# Fitting an antibody to a cyanobacterial thioredoxin family protein

The target is a thioredoxin family protein from Cyanophyceae. The site comprises a helix, the loop and strand after it, and a nearby proline-rich stretch. The binder is an antibody Fv.

Target: MRLILYSKPGCHLCEGLQEKLEKIQNLAFELEIRDITTRDDWFLAYQYEVPVLYLSNHAGTKDPKEDLIEKPLPRPSPRASVQQLEQMLRKYLSNEKK

Starting design: VH: QVQLQESGPGLVKPSETLSLTCTVSGFSSDGYLWHWVRQAPGKGLEWLGVITYSGATRYNTPFTSRLTISVDTSKNQFSLKLSSVTAADTAVYYCARGEDTPRLHWGQGTLVTVSS VL: EIVLTQSPDFQSVTPKEKVTITCRASQSVVDYLHWYQQKPDQSPKLLIKHADELESGIPSRFSGSGSGTDFTLTINSLEAEDAATYYCQQAFGGHDTFGQGTKLEIK

Predicted complex (target, then binder):
Amino acid sequence: MRLILYSKPGCHLCEGLQEKLEKIQNLAFELEIRDITTRDDWFLAYQYEVPVLYLSNHAGTKDPKEDLIEKPLPRPSPRASVQQLEQMLRKYLSNEKK
Amino acid sequence: QVQLQESGPGLVKPSETLSLTCTVSGFSSDGYLWHWVRQAPGKGLEWLGVITYSGATRYNTPFTSRLTISVDTSKNQFSLKLSSVTAADTAVYYCARGEDTPRLHWGQGTLVTVSS
Amino acid sequence: EIVLTQSPDFQSVTPKEKVTITCRASQSVVDYLHWYQQKPDQSPKLLIKHADELESGIPSRFSGSGSGTDFTLTINSLEAEDAATYYCQQAFGGHDTFGQGTKLEIK
């Protein structure tokens, strides 16, 4: 499982979310950080919505021909604890079983 | 501190090109998106498109064939051209700067009337 | 293309009443749905961001709820100053869309 975090420099909410995601111990995932200022298509799409999380099957797929699926996740509350964030992610992992 | 001011003709003839300029005090090279939105009399808000400081654009789908948004960084301006106008294009046109949240910093708006 | 459809288009309401306005999206926007208030001859003002987050300086009688395709703006005790047109809006993925608006008038 891979999480994609759209972020930008100076975004305090983005930094706080990244720190919480890095502290999750009871859920295995890769975390990819995408700086929206490095690509115009990301900037146009997410400038006002960062931090934005996507769930991706790319890192876990064994079939290179299988379609990459990226699904947006709800915006986490800035006040969410690491445990609340982990529980939210588990809910979406359960719903992704097809 | 940022201020946006729309300028251009208030009257445009049908089939011609509507052309507006937004002049921005404190125009910044990065970190913002620059919008055009319009509102026909008695109607709702209609987003037209957006441009980055580098010139990358995105347009609302119904307008992709008629709309051009451009930026002139040397003049602290971004501009709108809407070709082949009809009476349906009569509206108040707003320029706006996007902030770090979904809040827009709006200009005053300028009425453009499409009439013979 | 995501279409936002609001209901009702118009409502005449009594002060102190609870008012509910709905917004339905043609596709899921998750919770990236925002609400604006526009009074006559004024620019729109952001009320609610990300479905349920109250913008700073907005009275607590305003609230939002919903996710996916169905969203609600609620005014829990209407005041006369709340007479305005209300819009839902989404900008997720770089395609901005506004709902058609809901006009509230005071009886």

The structures and binding effects described here may be plausible, but all are computed, not measured. Numbering is sequential along each chain. Antibody residues are marked heavy or light, and all others belong to the target. Each design is made from the best one so far, called the reference.

## Light CDR3 and the heavy loops beside Q47 and Y48

Would swapping the reference for the light F92L variant improve predicted binding? Light F92 lies against target Y46, V52, Y54 and P72.

Yes, the prediction improves, and this design becomes the reference. The leucine trades Y54 for E49, while heavy R58 gains a hydrogen bond to the D41 backbone and light E53 loses its salt bridge with R75. The smaller side chain may let the antibody settle differently.

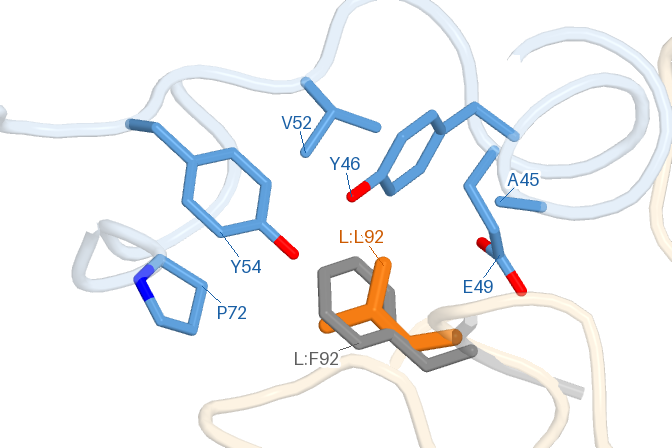
Light F92L with target A45, Y46, E49, V52, Y54 and P72, showing the old side chain in gray, the new in orange and the target in blue. The close-ups each come from a single predicted structure, whose polar contacts are dashed; the text follows the consensus of the predictions, so the two can differ.

Do heavy G31D, heavy T101G and light A91S weaken binding? Heavy G31 hydrogen-bonds to Q47 through its backbone, heavy T101 grazes Y48, and light A91 grazes A45 and E49.

No, predicted binding looks unaffected, so the reference stays. Heavy D31 adds contact with F43 and light S91 bonds to E49, but hydrogen bonds to Y48 and A45 disappear elsewhere. Gains and losses may cancel.

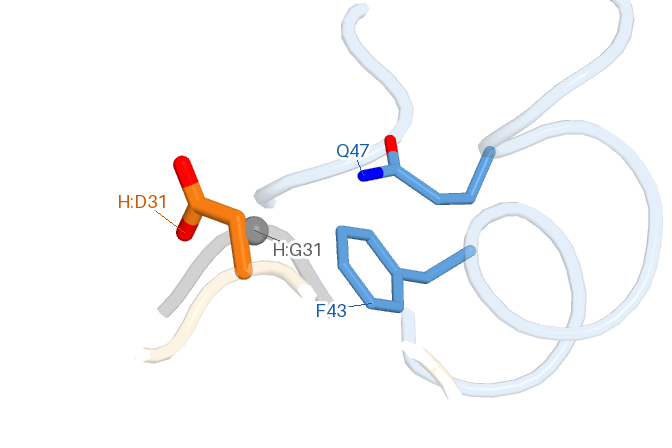
Heavy G31D with target F43 and Q47.

Do heavy G31A, heavy T101Q, light Y32V and light L92H do anything to binding at all? The heavy positions meet Q47 and Y48. Light Y32 rests on E49, V52 and R75, and light L92 on Y46, E49, V52 and P72.

Yes, they are predicted to weaken it and are dropped. No reliable arrangement of the complex emerges, so contacts cannot explain the loss.

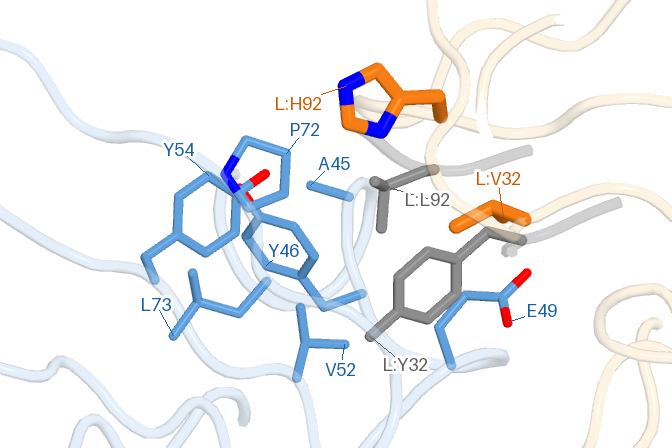
Light Y32V and L92H, overlaid on the reference pose, with target A45, Y46, E49, V52, Y54, P72 and L73.

Would a design with heavy T52S, heavy G98Q and light D96W improve on the reference? Heavy T52 contacts F43 and L44, heavy G98 skims Y48, and light D96 has no consistent partner on the target.

Yes, the predicted improvement is large, and all three are kept. Heavy Q98 lies against Y48 and makes a backbone hydrogen bond to it, although heavy H35 loses its own bond there. Heavy S52 only brushes L44, and light W96 stays clear. Filling space beside the Y48 ring may help, but no substitution is tested alone.

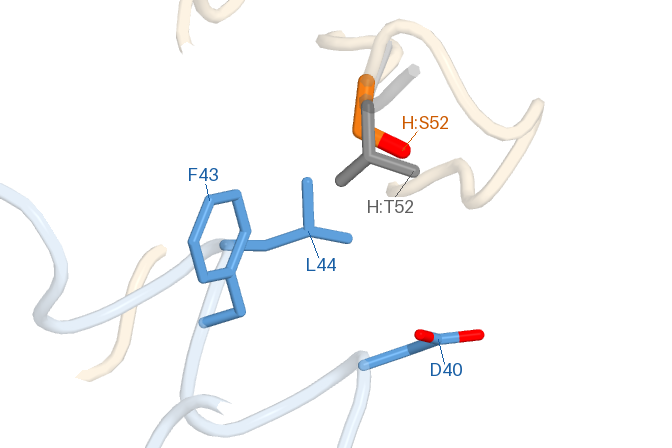
Heavy T52S with target D40, F43 and L44.

## The target helix and the loop after it

Do heavy L33I, heavy R58E and light G93Y weaken binding? Heavy L33 nestles among F43, L44 and Y48. Heavy R58 lightly touches D41 and L44, as light G93 does A45, Y46 and Y54.

Yes, predicted binding falls sharply, and the reference stays. The antibody cannot be placed with confidence. A glutamate near acidic D41 could be repelled, and the other substitutions could spoil the fit.

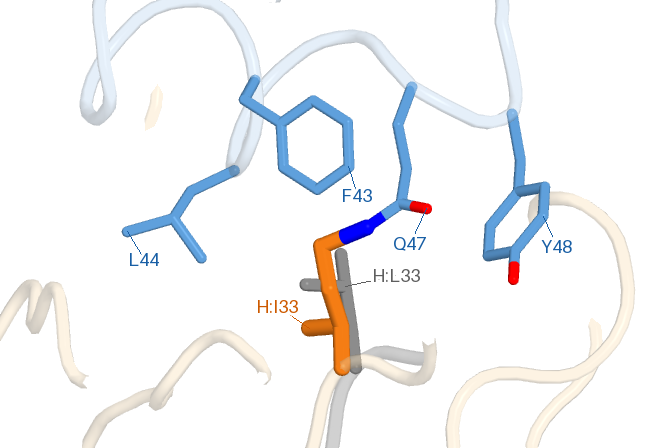
Heavy L33I with target F43, L44, Q47 and Y48.

Do heavy G31D, heavy T101G and light A91S do anything to binding in the present reference? Heavy G31 still bonds to Q47, heavy T101 now presses on Y48 and E49, and light A91 makes no lasting contact.

Yes, they strengthen predicted binding and are carried forward. Heavy D31 meets F43, heavy G101 forms a backbone-to-backbone hydrogen bond with Y48, and light S91 grazes E49. Heavy CDR2 also gains contact with F43 and L44. This set was neutral earlier, so its value apparently depends on its surroundings, perhaps because glycine flexes differently beside heavy Q98.

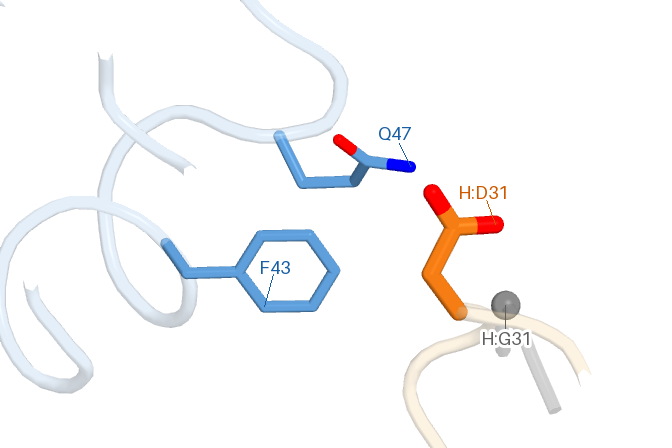
Heavy G31D beside target F43 and Q47.

Would adopting heavy D31T, heavy R58I and light G94I improve binding? Heavy D31 touches F43, heavy R58 bonds to the D41 backbone and leans on L44, and light G94 skims L44 and A45.

No, the prediction is a large setback, and none is kept. Heavy T31 makes backbone bonds to Q47 and Y48, and light I94 reaches D41 and A45. Heavy I58 keeps L44 but loses the D41 bond. That loss, or bulk in place of glycine, may outweigh the new contacts.

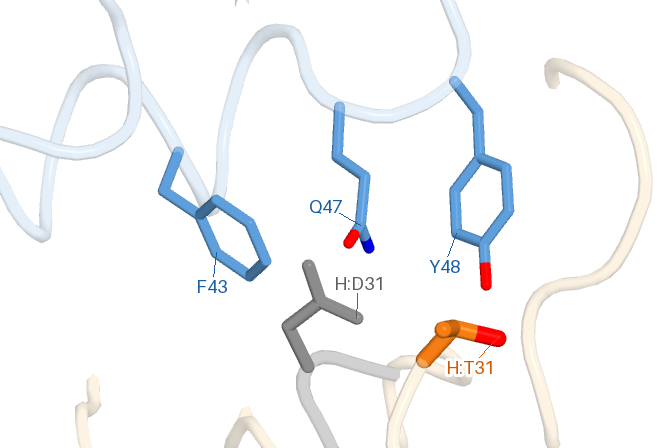
Heavy D31T with target F43, Q47 and Y48.

Do heavy R58G, light L92F and light G94V weaken binding? Heavy R58 holds D41 and L44, light L92 sits on P72, and light G94 brushes the helix.

Yes, modelled binding is far weaker, so the reference stands. Heavy G58 hardly reaches L44, light F92 keeps P72, and light V94 contacts D41, L44 and A45. Light CDR1 loses contacts with P74 and R75, suggesting that the disturbance spreads across the site.

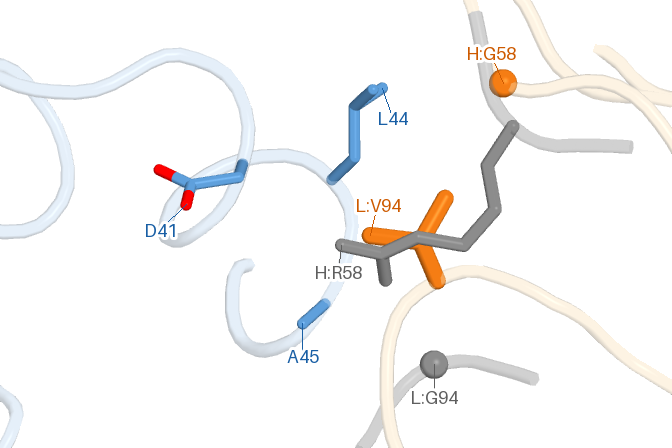
Light G94V and heavy R58G with target D41, L44 and A45.

Do heavy Y32D, heavy R58L and heavy E99S affect binding at all? The arginine engages D41 and L44, while the other two just reach Y48.

Yes, they greatly weaken it in the prediction and are discarded. Heavy L58 retains only a glancing contact with L44. Heavy D32 gains a backbone bond to Y48, but heavy L33 and heavy G101 lose theirs. A looser hold on both helix and loop is a plausible cause.

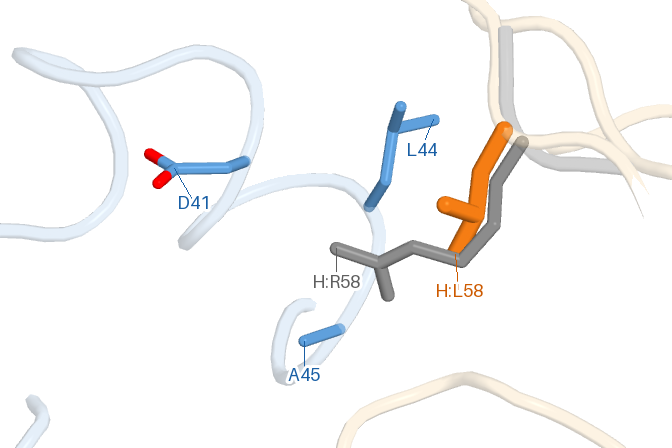
Heavy R58L with target D41, L44 and A45.

Would switching to heavy D31F, heavy S52F and light Y32N be an improvement? Both heavy residues touch F43, and light Y32 lies against E49 and R75.

No, a large setback is predicted, and the reference stays. Both phenylalanines contact F43, with heavy F52 also covering D40 and L44. However, light N32 scarcely reaches E49 and R75, and heavy G101 loses its Y48 bond. Extra contact on the helix seems unable to make up for these losses.

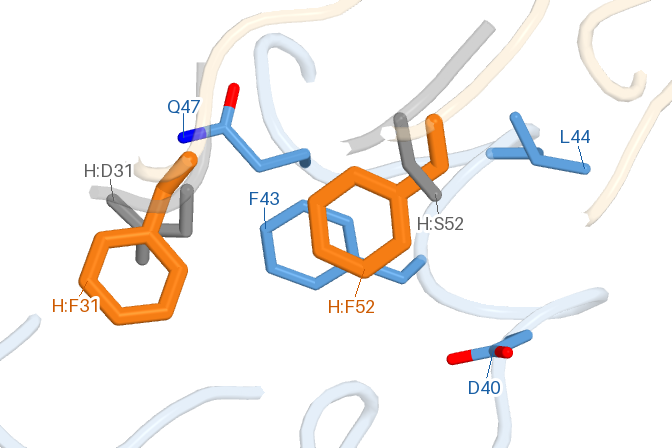
Heavy D31F and S52F with target D40, F43, L44 and Q47.

Do heavy S28L, heavy Y32D and light H95F weaken binding? Only heavy Y32 touches the target, faintly, at Y48.

No, computed binding is about the same, and the design is set aside. The new residues add no contacts. Heavy L33 and heavy Q98 lose backbone bonds to Y48, which suggests that those particular bonds are dispensable.

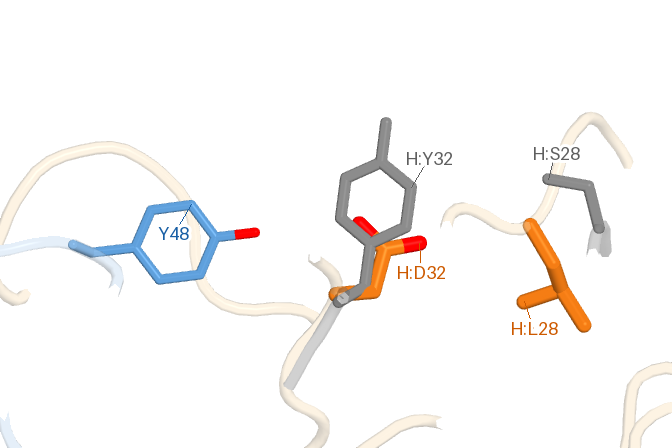
Heavy Y32D and S28L with target Y48.

Do heavy D31S, heavy R58Y and heavy E99F make any difference to binding? The aspartate contacts F43, the arginine holds D41 and L44, and the glutamate grazes Y48.

Yes, they are expected to weaken it and are not kept. Heavy Y58 preserves the D41 bond and spreads over D41, L44 and A45. Heavy S31 makes backbone bonds to Q47 and Y48, and heavy F99 remains peripheral. Although heavy L33 loses its Y48 bond, the contacts do not readily explain the decline.

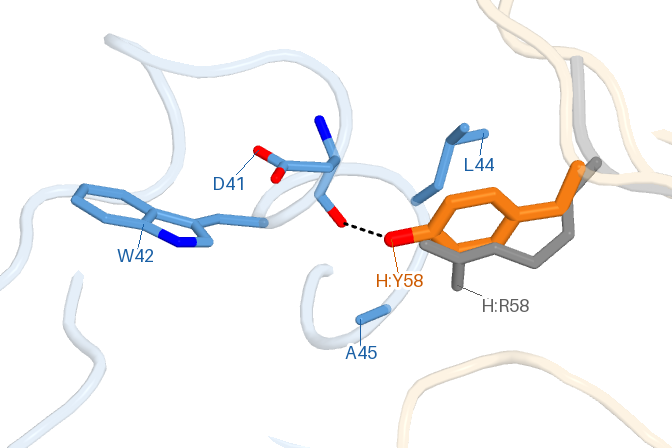
Heavy R58Y with target D41, W42, L44 and A45.

## E49, R75 and the rim of the site

Would a variant with heavy V50I, heavy Q98M, light H50Q and light G94V improve on the reference? Heavy V50 and light G94 skim the helix, and heavy Q98 holds Y48. Light H50 hydrogen-bonds to E49 and lies against R75.

No, it is a large predicted setback and is dropped. Its position on the target is uncertain. Changing the partners of Y48 and E49 together may be costly, as may crowding the helix.

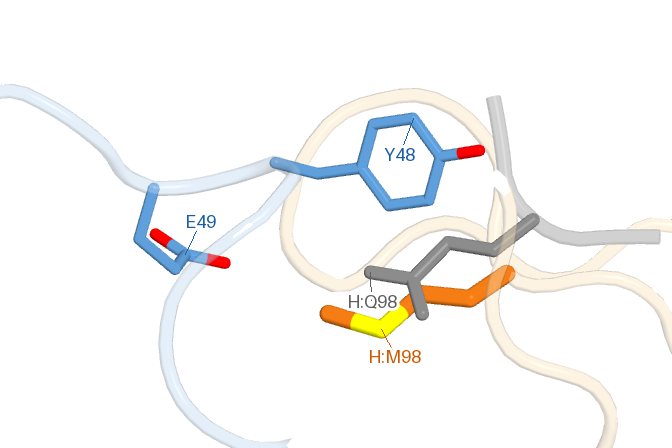
Heavy Q98M with target Y48 and E49.

Do heavy S28L, heavy D30S, heavy Y32D and light A51V weaken binding? Heavy Y32 brushes Y48, and the rest have no regular contact with the target.

No, they strengthen predicted binding, and this design becomes the reference. Heavy S30 grazes F43 and heavy D32 grazes Y48, which explains little. Heavy S28L and heavy Y32D appeared in a neutral design, so the other two may contribute, perhaps through loop shape or local charge.

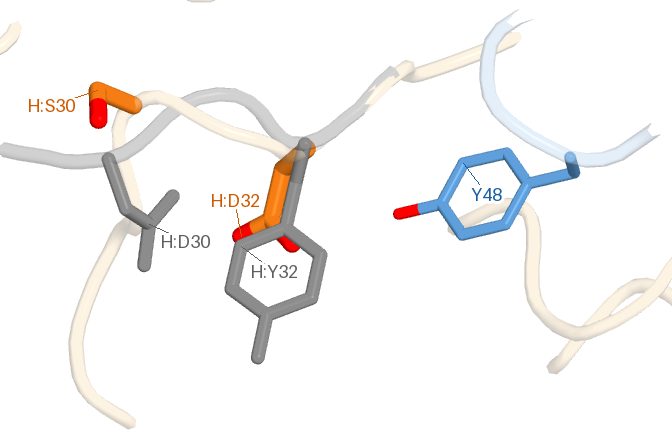
Heavy Y32D and D30S with target Y48.

Do heavy S30K, heavy E99S and light D31E do anything to binding? The heavy residues lightly touch F43 and Y48, respectively. Light D31 fits against P74 and R75 and bonds to the R75 backbone.

Yes, predicted binding weakens, and the reference stays. Light E31 keeps the bond but loses the close fit, possibly because it is longer. The heavy substitutions add no contact, and the bonds from heavy G101 to Y48 and light Y32 to R75 disappear.

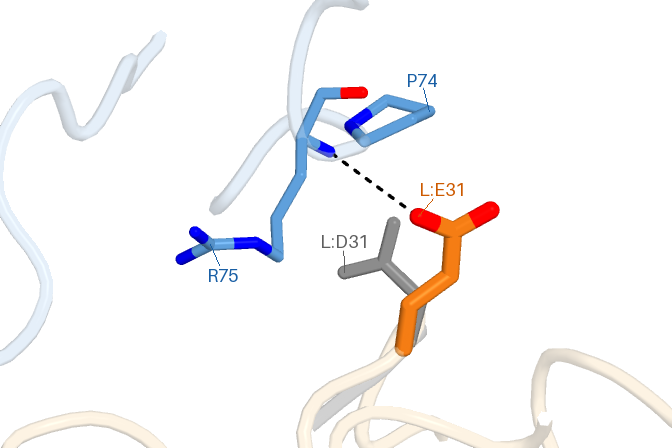
Light D31E with target P74 and R75.

Would taking heavy S52Y, heavy R58F and light Y32F improve binding? Heavy S52 touches F43, and heavy R58 bonds to the D41 backbone. Light Y32 contacts E49 and hydrogen-bonds to R75.

No, a setback is predicted, and none is retained. Heavy Y52 bonds to D40, heavy F58 covers D41, L44 and A45, and light F32 meets E49, V52 and R75. Neither phenylalanine keeps its predecessor's hydrogen bond, which may offset the broader contact.

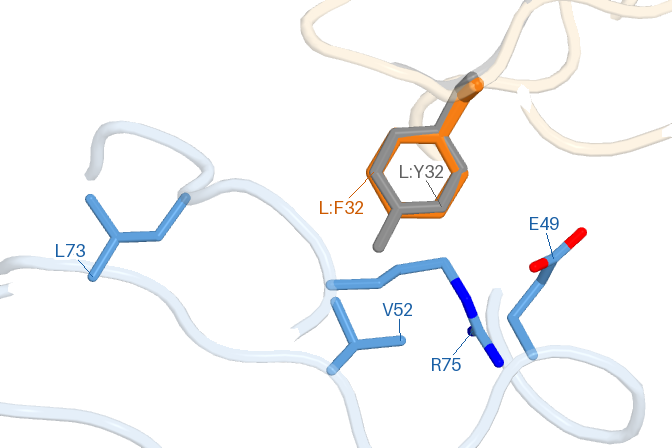
Light Y32F with target E49, V52, L73 and R75.

Does heavy S30I weaken binding? The serine only just reaches F43.

No, binding looks unaffected in the prediction, and the serine stays. Isoleucine makes the same faint contact, so this position probably lies too far out for a hydrophobic side chain to help.

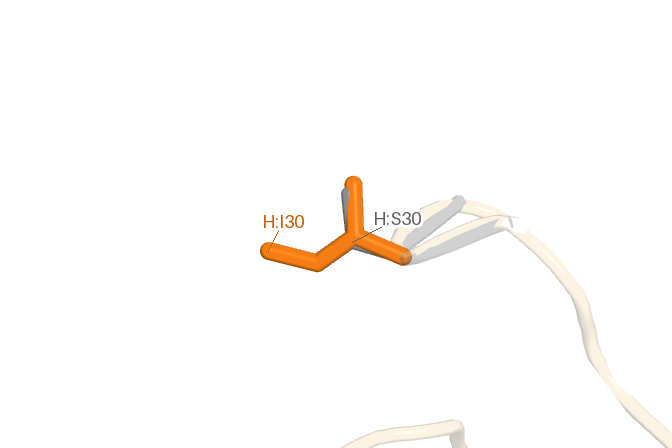
Heavy S30I, with no target residue near enough to draw.

## The whole interface

The best design is predicted to bind far better than the start, with a confidently modelled interface. Its heavy chain carries S28L, D30S, G31D, Y32D, T52S, G98Q and T101G, and its light chain carries A51V, A91S, F92L and D96W.

Final design: VH: QVQLQESGPGLVKPSETLSLTCTVSGFLSSDDLWHWVRQAPGKGLEWLGVISYSGATRYNTPFTSRLTISVDTSKNQFSLKLSSVTAADTAVYYCARQEDGPRLHWGQGTLVTVSS VL: EIVLTQSPDFQSVTPKEKVTITCRASQSVVDYLHWYQQKPDQSPKLLIKHVDELESGIPSRFSGSGSGTDFTLTINSLEAEDAATYYCQQSLGGHWTFGQGTKLEIK

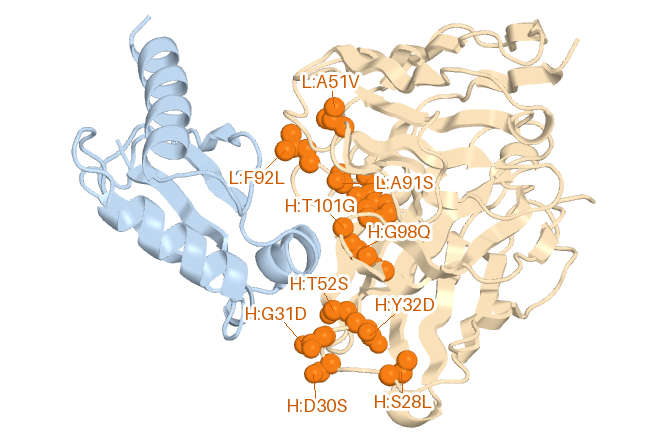
The final complex, with the target pale blue, the antibody pale orange and side chains that differ from the start as orange spheres.

On the helix, the predictions favor modest side chains around F43 and L44, namely heavy L33, V50, S52 and A56, with heavy R58 reaching the D41 backbone. At Y48, they favor heavy Q98 against the tyrosine and flexible heavy G101 bonded to its backbone. On the light chain, they favor V30 and L92 as aliphatic partners for the target's prolines, short D31 at the backbone of target R75, and the polar rings of Y32 and H50 against target E49 and R75.

The predictions argue against replacing heavy R58, heavy E99 or light Y32, and against branched side chains at light G94. Every design that does so fares worse, although each carries other substitutions too. Only light F92L shows a benefit in isolation. Overall, the predictions favor preserving the fit across helix, loop and proline-rich stretch together over adding bulk at any one of them.